# Reading an antibody interface on a Paenibacillus DUF2642 protein

The surface this antibody covers is made of a short helix, neighbouring strands and a loop carrying positive charges. It belongs to a DUF2642 domain-containing protein from Paenibacillus, and the target sequence may be just one domain of it. All structures and changes in binding described here are computed predictions, not experimental observations.

Target sequence: MNLMDRLAQHVKHEVMLQAEGFASEAGMLQKVGKRFIRVSDQYFVPHTLHEIVLLNGPRKQGAASVSLRTTYGGSFSAELVKVGTDFAEVVVSREAARTKQWVLIPLARVISIEETG

Starting antibody Fv: VH: DVQLQESGPSLVKPSQTLSLTCSVTGDSLTKEYWSWIRKFPGNRLEYMGYVDSDDDSDYNPSLKSRISITRDTSKNQYYLDLNSVTTEDTATYYCANVFFDYWGQGTLVTVSA VL: DIVLTQSPATLSVTPGNSVSLSCRASQSIDRSVHWYQQKSHESPRLLIKYATYLESGIPSRFRGRGRGTRFRLSINSVETEDFGMYFCQQSQDSPYTFGGGTKLEIK

This is the structural model for those sequences.
């Protein structure tokens, strides 16, 4: 499964998009094309983003505790859900959210994933 | 357009397994997550669980020991198996996508001796 | 589990009047609430997603509001086809749960 196929499963659900100097508000994922997604009437290129936060919809429990090292924000702890052909899906606790977040990260943004548990 | 249709027995004896099939037309099982919901007498709705594109499932904890939701992508069908039924499992059973914007017509299943 | 409490249980209204249905969550679900209509002998029909998004094909007299723990469904100028059961449902946390419903009936 690639990132675009995974995103297609979340059409009609809310996401937040994060990149260098950019963080979107919650918005509905309206359409998934070959290289673009439409969120709240704007088009984005998912592979240029740092993170895509899945705000609702079907979300699986993480299977293993990992340390995820990224190109954009160093290392952080997460629970690994899946590694697709070009993305990682993780569950991470964020202080600002006060809850767990389900996050898709393009593998171009991932340096390493190491089991810690 | 997407259409869902439940099929299976309308009467099941206590202690047996309730087995239902949902046939999906107009879409592929691989595009979305597919769920079962039931409506008890008295209009109470209960989410039972779903199966995803990787054949992983998420079940309501109240049913986790008795429920299995599976799929067959070659037939574009997915299934509910509920073990060890009692009269309290008498309900109308619906198949639906996990976003609940497509629903089957529902099938009444009575559990009776 | 997140409990959704709908009120009133039954709402009697004369066609042409407006109504508002309430759904309250036992904990914050942000905007992860959805509204369904179910008429006699029919399957549920999705009306509103994520508190405020009107589903395609649903008349604009339906409107959703709320965030956090308190949500409302409004129907402006109720029509005879609007009578039936209304359910709210949350998708913030597993297991997903439904409210007990509000019956909208002719006065």
């Amino acid at each position: 499964m690639n990132l675009m196929d995974r995103l297609a499963q979340h059409v009609k659900h809310e996401v937040m998009l994060q990149a260098e100097g950019f963080a979107s508000e919650a918005g509905m994922l309206q359409k998934v094309g070959k290289r673009f997604i439409r969120v709240s009437d704007q088009y984005f290129v998912p592979h240029t983003l740092h993170e895509i936060v899945l705000l609702n919809g079907p979300r699986k429990q993480g299977a293993a505790s990992v340390s995820l090292r990224t190109t954009y924000g160093g290392s952080f702890s997460a629970e690994l859900v899946k590694v697709g052909t070009d993305f990682a899906e993780v569950v991470v606790s964020r202080e600002a959210a006060r809850t767990k977040q389900w996050v898709l990260i393009p593998l171009a943004r991932v340096i390493s994933i190491e089991e810690t548990g | 357009d997407v259409q869902l249709q439940e099929s299976g027995p309308s009467l099941v004896k206590p202690s047996q397994t309730l087995s239902l099939t949902c046939s999906v037309t107009g879409d592929s099982l691989t595009k979305e997550y597919w769920s079962w919901i039931r409506k008890f007498p008295g209009n109470r709705l209960e989410y039972m669980g779903y199966v995803d594109s990787d054949d992983d499932s998420d079940y309501n904890p109240s049913l986790k020991s008795r429920i299995s939701i599976t799929r067959d992508t070659s037939k574009n069908q997915y299934y509910l198996d509920l073990n060890s039924v009692t009269t309290e499992d008498t309900a109308t059973y619906y198949c639906a996508n996990v976003f609940f914007d497509y629903w089957g017509q529902g099938t009444l299943v009575t559990v009776s001796a | 589990d997140i409990v959704l409490t709908q009120s009133p249980a039954t709402l009697s209204v004369t066609p042409g009047n407006s109504v508002s249905l309430s759904c309250r969550a036992s904990q914050s679900i942000d905007r992860s609430v959805h509204w369904y209509q179910q008429k006699s002998h029919e399957s549920p029909r999705l009306l509103i997603k994520y508190a405020t998004y009107l589903e395609s094909g649903i008349p604009s007299r339906f409107r959703g509001r709320g965030r956090g723990t308190r949500f409302r469904l409004s129907i402006n100028s109720v029509e005879t086809e609007d009578f039936g059961m209304y359910f709210c449902q949350q998708s913030q946390d597993s297991p997903y749960t439904f409210g007990g419903g509000t019956k909208l009936e002719i006065k």

Residues are numbered sequentially along each chain. Every round edits the baseline, the best design up to that point, and is compared with it.

## CDR-L3 and the CDR1 loops

Q: In round 1, light-chain Ser94 in CDR-L3 has no lasting contact with the target. What does S94Y do?

A: The design ranks worse, and the edit is dropped. The model cannot place the variant reliably, so there are no contacts to explain the result.

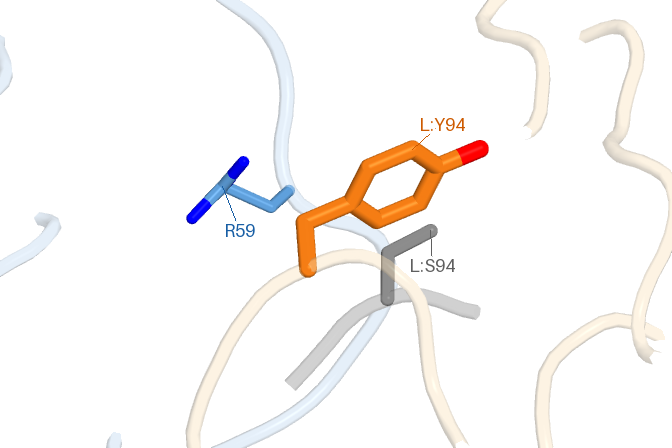
Light-chain S94Y beside target Arg59, with the old side chain gray, the new one orange and the target's residues blue. Only one of the repeated predictions is pictured each time, with dashes for its possible hydrogen bonds; the text follows the consensus of the predictions, so the two can differ.

Q: Light-chain Ser91 lightly brushes the target loop at Asn56, Gly57 and Arg59. How does S91G fare in round 2?

A: It is predicted to be harmful, and the baseline stands. The binding position is again uncertain. Glycine loosens a backbone, which may be unhelpful in this version of CDR-L3.

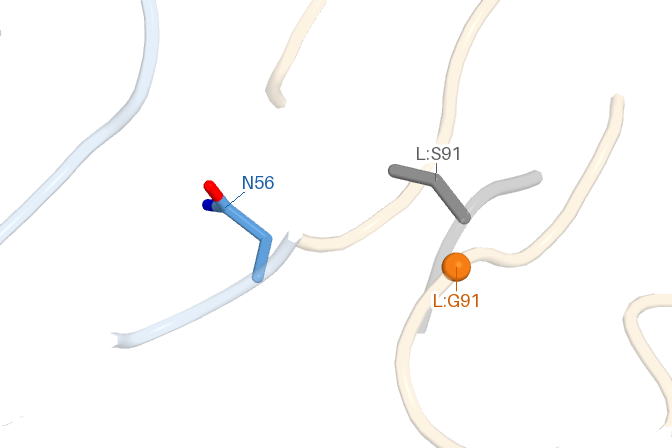
Light-chain S91G near target Asn56.

Q: Round 3 combines heavy-chain Y33V with light-chain R31H and S32G. Tyr33 hydrogen-bonds to target Gln9 and lies against Gln9 and Pro58, Arg31 forms a salt bridge with target Glu14, and Ser32 grazes target Asn56. What happens?

A: The result is a predicted loss, and nothing is kept. No dependable complex emerges. Giving up an aromatic ring and a charge pair together could be costly, but no single edit can be blamed.

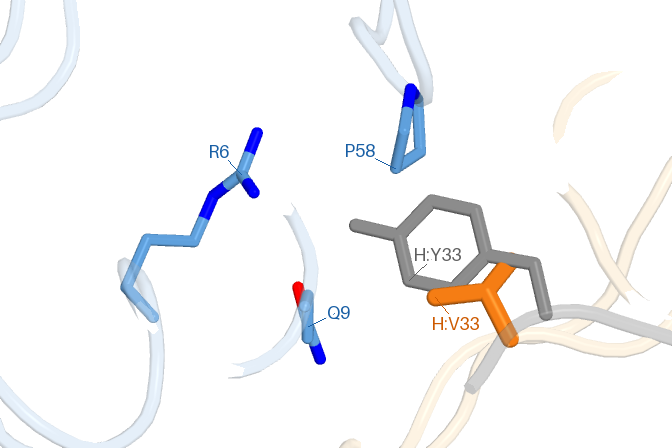
Heavy-chain Y33V with target Arg6, Gln9 and Pro58.

## CDR-H3 and other loop positions

Q: Heavy-chain Val98 in CDR-H3 rests against target Pro58. What comes of V98G in round 4?

A: The modelled interaction gets stronger, and V98G enters the baseline. Gly98 only skims Pro58, but neighbouring Phe99 now lies against target Asn56 and Gly57. Heavy-chain Asp58 takes over from Asp52 against target Lys60, while the salt bridges from Asp52 to Lys60 and from heavy-chain Asp101 to target Lys12 disappear. Removing the branched side chain may let the target loop settle closer to the phenylalanine.

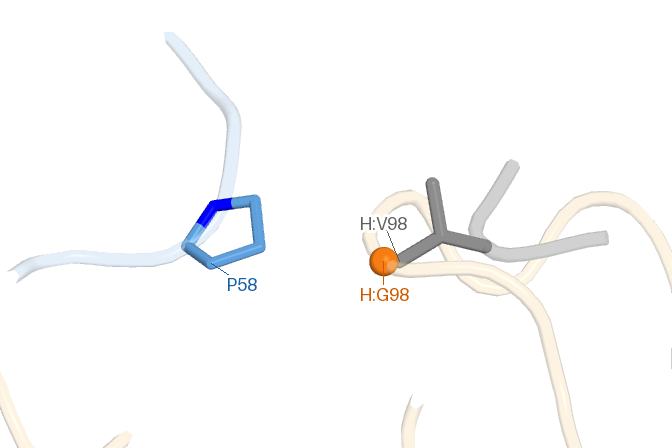
Heavy-chain V98G next to target Pro58.

Q: Round 5 makes heavy-chain L29F and D101E with light-chain V33L. Of the old residues, only Asp101 keeps a contact, a hydrogen bond to target His13. Does the ranking move?

A: It stays about level, so the baseline is unchanged. Glu101 retains the bond and also leans on His13, while Phe29 and Leu33 stay off the target. Light-chain Ser32 and His34 gain hydrogen bonds to the target's Leu55 backbone and Asn56, respectively. Extra contacts evidently need not add up to a predicted gain.

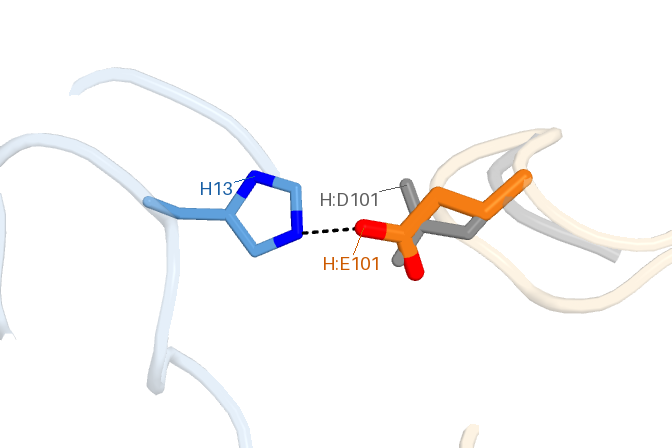
Heavy-chain D101E beside target His13.

Q: Round 6 joins heavy-chain T30S to light-chain V33L and Q92A. Thr30 and Val33 have no persistent target contact, and Gln92 just reaches target Arg59 and Thr99. What is the effect?

A: The set is predicted to be harmless but is not adopted. Ala92 brushes target Arg59 and Lys100, and the other new residues remain uninvolved. There was probably little here to lose.

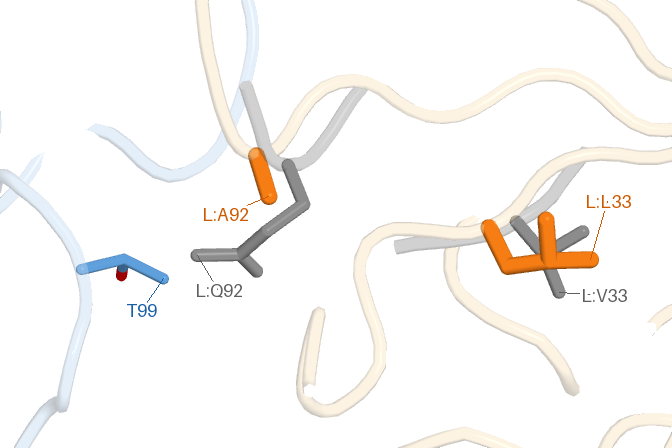
Light-chain Q92A and V33L, with target Thr99.

Q: Round 7 tries heavy-chain D101E alone, where the aspartate hydrogen-bonds to target His13. How does it compare?

A: It ranks better and is carried forward. Glu101 makes the same bond, so the contacts do not explain the difference. The longer side chain may reach the histidine with less strain, and the accompanying edits in round 5 may have masked that benefit.

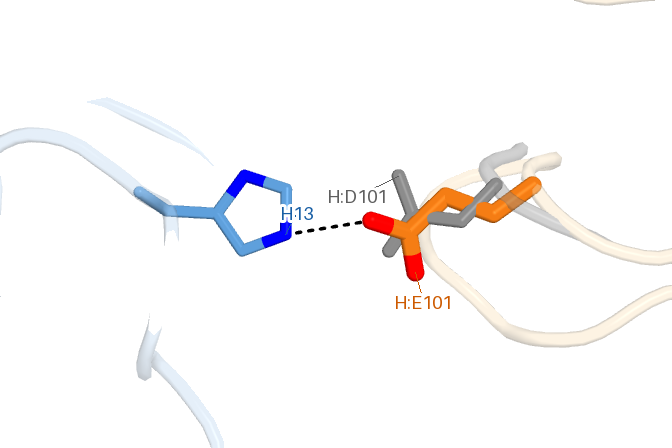
Heavy-chain D101E and target His13.

## The light chain along the target loop

Q: Round 8 combines light-chain S91G, S94Y and Y96L. Ser91 now hydrogen-bonds to target Asn56 and, through its backbone, to Arg59. Ser94 lies against Arg59, while Tyr96 covers target Gly57, Pro58 and Arg59 and bonds to the Gly57 backbone. What follows?

A: A large predicted gain follows, and all three edits join the baseline. Gly91 keeps the backbone bond, Tyr94 spreads across target Arg59, Gln61 and Trp102, and Leu96 only grazes Gly57 and Arg59. Light-chain Tyr50 gains contact with target Ala26, and light-chain Asp93 with target Lys100. Lost are the light-chain Arg31 salt bridge to target Glu14, the Tyr50 bond to target His13, and heavy-chain Tyr33's packing against target Arg6.

Smaller residues at 91 and 96 may let CDR-L3 shift so that Tyr94 can offer its broad face to arginine and tryptophan. S91G and S94Y each ranked worse alone in the starting design, so context matters, but the heavy chain has also changed since then and no one edit earns the credit.

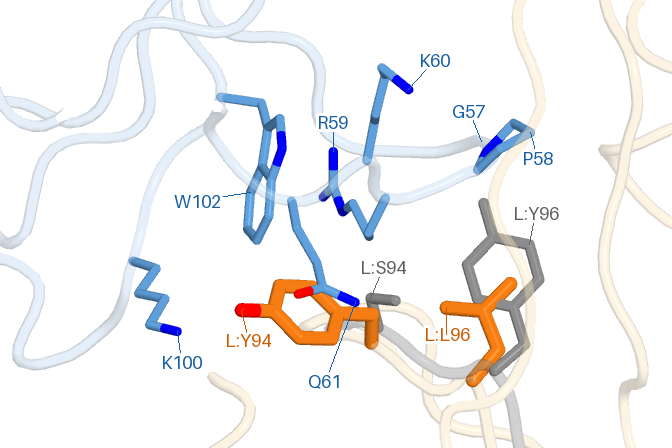
Light-chain S94Y and Y96L among target residues including Gly57, Arg59, Gln61 and Trp102.

Q: Round 9 makes light-chain I29V, V33L and Q92S. Ile29 and Val33 stay clear of the target, while Gln92 now rests on target Thr99 and hydrogen-bonds to the Lys100 backbone. How does the design respond?

A: The modelled interaction weakens, and the edits are discarded. Ser92 makes only glancing contact with target Arg59, Thr99, Lys100 and Trp102. Val29 brushes Thr99, Leu33 stays uninvolved, and contacts elsewhere reshuffle. Serine may be too short to replace a glutamine that is more engaged than in round 6, though this edit is not isolated.

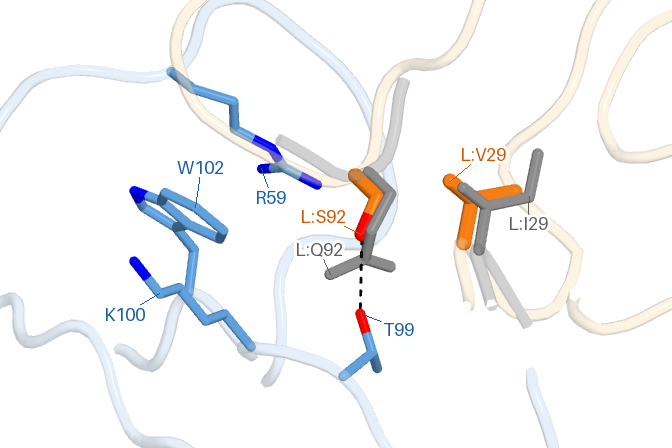
Light-chain Q92S and I29V, with target Arg59, Thr99, Lys100 and Trp102.

## The heavy chain at the helix and adjoining strand

Q: Heavy-chain Glu101 hydrogen-bonds to target His13 and sits against it. What does E101S do in round 10?

A: It ranks worse, so glutamate stays. Ser101 loses hold of the target, although light-chain Leu96 moves against target Arg59. The order of glutamate, aspartate and serine suggests that reach, and perhaps negative charge, matters beside His13.

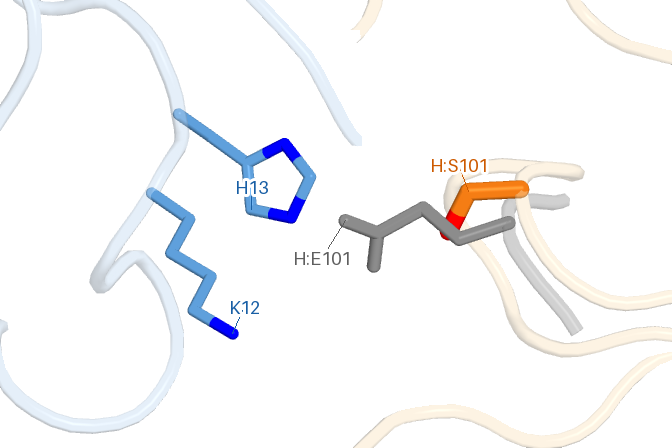
Heavy-chain E101S near target Lys12 and His13.

Q: Round 11 isolates heavy-chain T30S, at a threonine with no regular target contact. What results?

A: The predicted effect is neutral, and Thr30 is retained. Serine does not engage the target either, so the missing methyl group probably matters little.

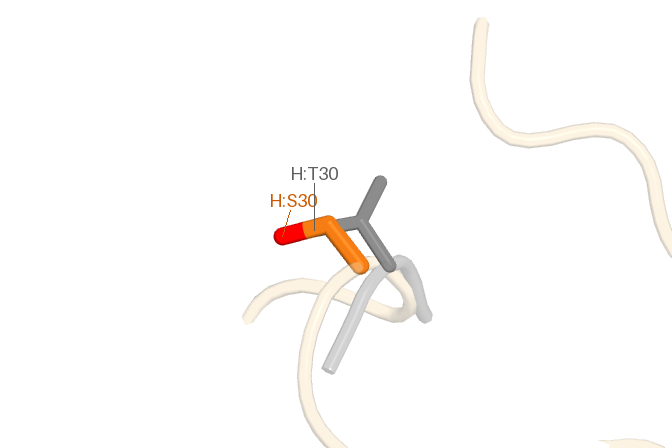
Heavy-chain T30S, with no target residue near enough to be shown.

Q: Heavy-chain Phe99 nestles among target His10, His13, Asn56 and Gly57. How does F99L fare in round 12?

A: The modelled interaction gets much weaker, and Phe99 remains. Leu99 touches target Lys12 and His13 but leaves His10 and the loop. Heavy-chain Tyr33, Asp58 and Glu101 also lose contacts, although Asp52 regains its salt bridge to target Lys60. A flat ring seems to span helix, strand and loop in a way that branched leucine cannot.

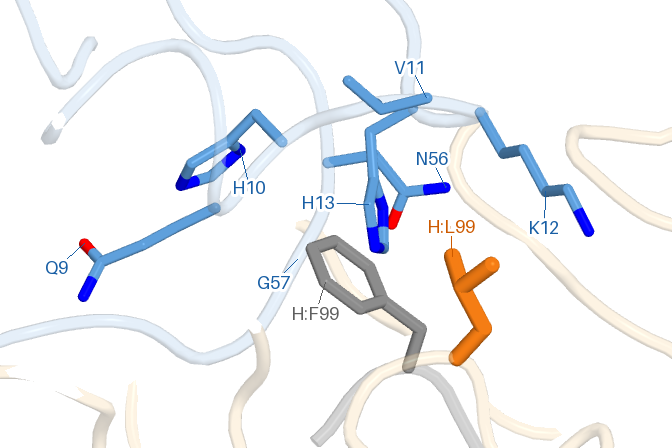
Heavy-chain F99L amid target residues including His10, Lys12, His13, Asn56 and Gly57.

Q: Heavy-chain Tyr33 now hydrogen-bonds to target Arg6, Gln9 and His10, and lies against Gln9, His10 and Pro58. What is the outcome of Y33R in round 13?

A: It brings a large predicted loss and is rejected. The model finds no trustworthy arrangement for the complex. Arginine could be repelled by Arg6, but the set containing uncharged valine also ranked worse, so loss of the ring and its hydroxyl may be the shared cause.

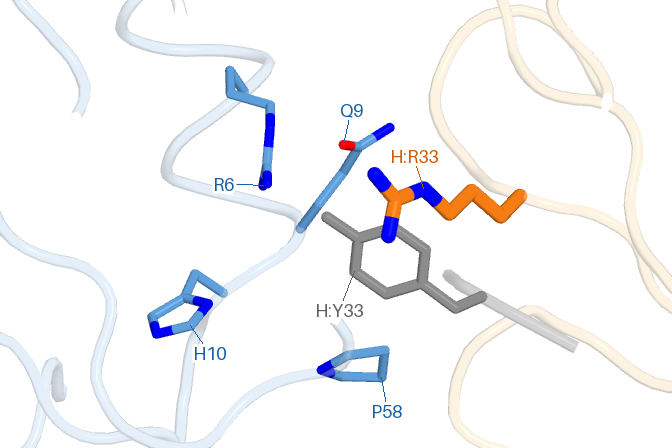
Heavy-chain Y33R facing target Arg6, Gln9, His10 and Pro58.

## The CDR2 loops and their neighbours

Q: Light-chain Tyr53 lies against target Glu14 and hydrogen-bonds to the Ala26 backbone. What does Y53L change in round 14?

A: The ranking hardly moves, and the baseline holds. Leu53 keeps the Glu14 contact without the Ala26 bond, and heavy-chain Tyr33 loses its bond to target Gln9. Nonpolar bulk appears sufficient here.

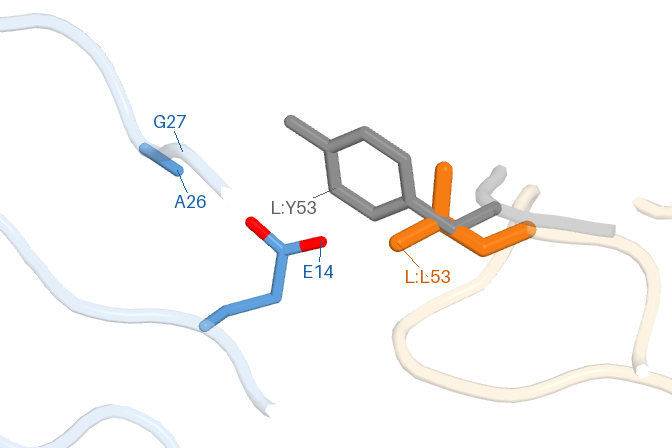
Light-chain Y53L with target Glu14, Ala26 and Gly27.

Q: Light-chain Tyr50 covers target Glu14, Ala26 and Leu55. What happens with Y50F in round 15?

A: The edit is predicted to be harmless, though it is not kept. Phe50 retains only Leu55. Heavy-chain Asp52 replaces Tyr33 in bonding to target Gln9, heavy-chain Asp56 meets target Lys60, and light-chain Lys49 loses its bond to the target's Lys12 backbone. The hydroxyl seems dispensable, perhaps because the ring alone suits leucine.

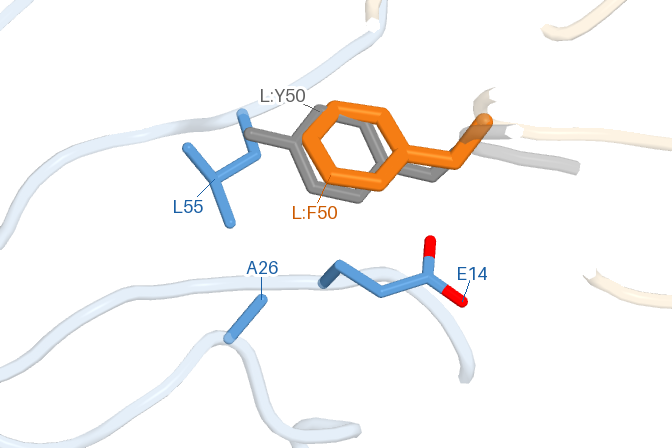
Light-chain Y50F beside target Glu14, Ala26 and Leu55.

Q: Round 16 combines heavy-chain Y33E and Y50N with light-chain Y50H. Heavy-chain Tyr33 engages the target helix and Pro58, heavy-chain Tyr50 also rests on Pro58, and light-chain Tyr50 covers target Glu14, Ala26 and Leu55. How does it rank?

A: It ranks far worse and is set aside. The variant cannot be positioned with confidence. Smaller polar residues probably strip away useful packing, including the rings around Pro58, but their separate effects are unknown.

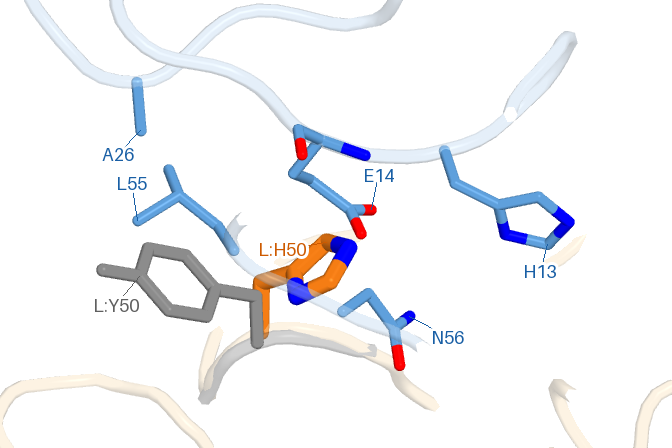
Light-chain Y50H, with the variant overlaid on the earlier design's pose, near target His13, Glu14, Ala26, Leu55 and Asn56.

Q: Heavy-chain Asp52 sits at the fringe of target Arg6, Gln9 and Lys82. What does D52H do in round 17?

A: It is predicted to be harmful, so Asp52 stays. His52 hydrogen-bonds to Gln9, but heavy-chain Ser53 loses its own bond there and Tyr33 lets go of target His10. Light-chain Leu96 gains contact with target Arg59. Histidine may crowd its neighbours, and it removes a negative charge from a positive patch.

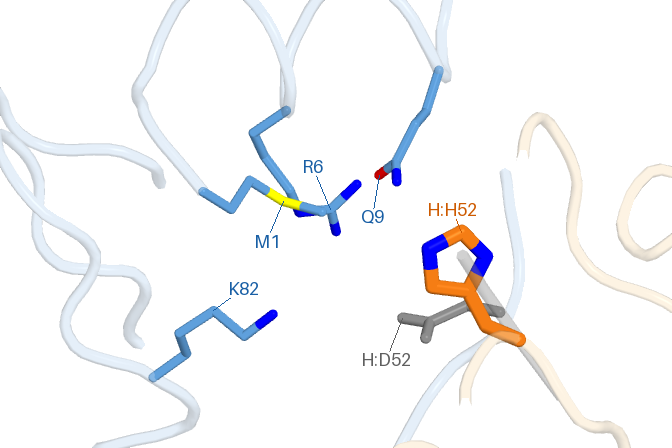
Heavy-chain D52H with target Met1, Arg6, Gln9 and Lys82.

## What this target wants

The best design is the round 8 baseline, carrying heavy-chain V98G and D101E with light-chain S91G, S94Y and Y96L. It ranks far better than the start, and its predicted interface is moderately confident.

Best design: VH: DVQLQESGPSLVKPSQTLSLTCSVTGDSLTKEYWSWIRKFPGNRLEYMGYVDSDDDSDYNPSLKSRISITRDTSKNQYYLDLNSVTTEDTATYYCANGFFEYWGQGTLVTVSA VL: DIVLTQSPATLSVTPGNSVSLSCRASQSIDRSVHWYQQKSHESPRLLIKYATYLESGIPSRFRGRGRGTRFRLSINSVETEDFGMYFCQQGQDYPLTFGGGTKLEIK

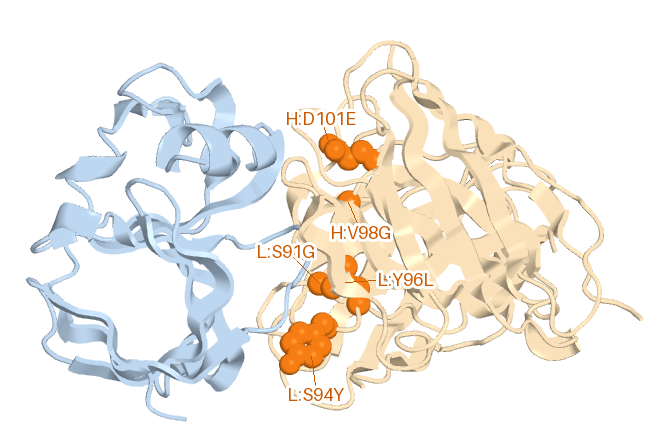
The whole final complex, with the target pale blue, the binder pale orange and the side chains that differ from the start as orange spheres.

On the heavy chain, the predictions favor aromatic rings at the centre: Tyr33 against the target helix and Pro58, and Phe99 between target His10, His13 and the loop. They favor glycine at 98 and a long acidic side chain at 101 for target His13. Acidic residues also suit CDR-H2, where Asp52 outranks histidine and Asp54 and Asp56 pair with target Lys82.

On the light chain, they favor Gly91, Tyr94 and Leu96 as a set, with the tyrosine against target Arg59, Gln61 and Trp102. Gln92 and Asp93 complete that edge at target Thr99 and Lys100. Position 50 tolerates phenylalanine, and position 53 leucine.

The predictions argue against replacing heavy-chain Tyr33 or Phe99 with non-aromatic residues, shortening heavy-chain Glu101, putting histidine at heavy-chain 52, or assuming that the CDR-L3 edits help one at a time.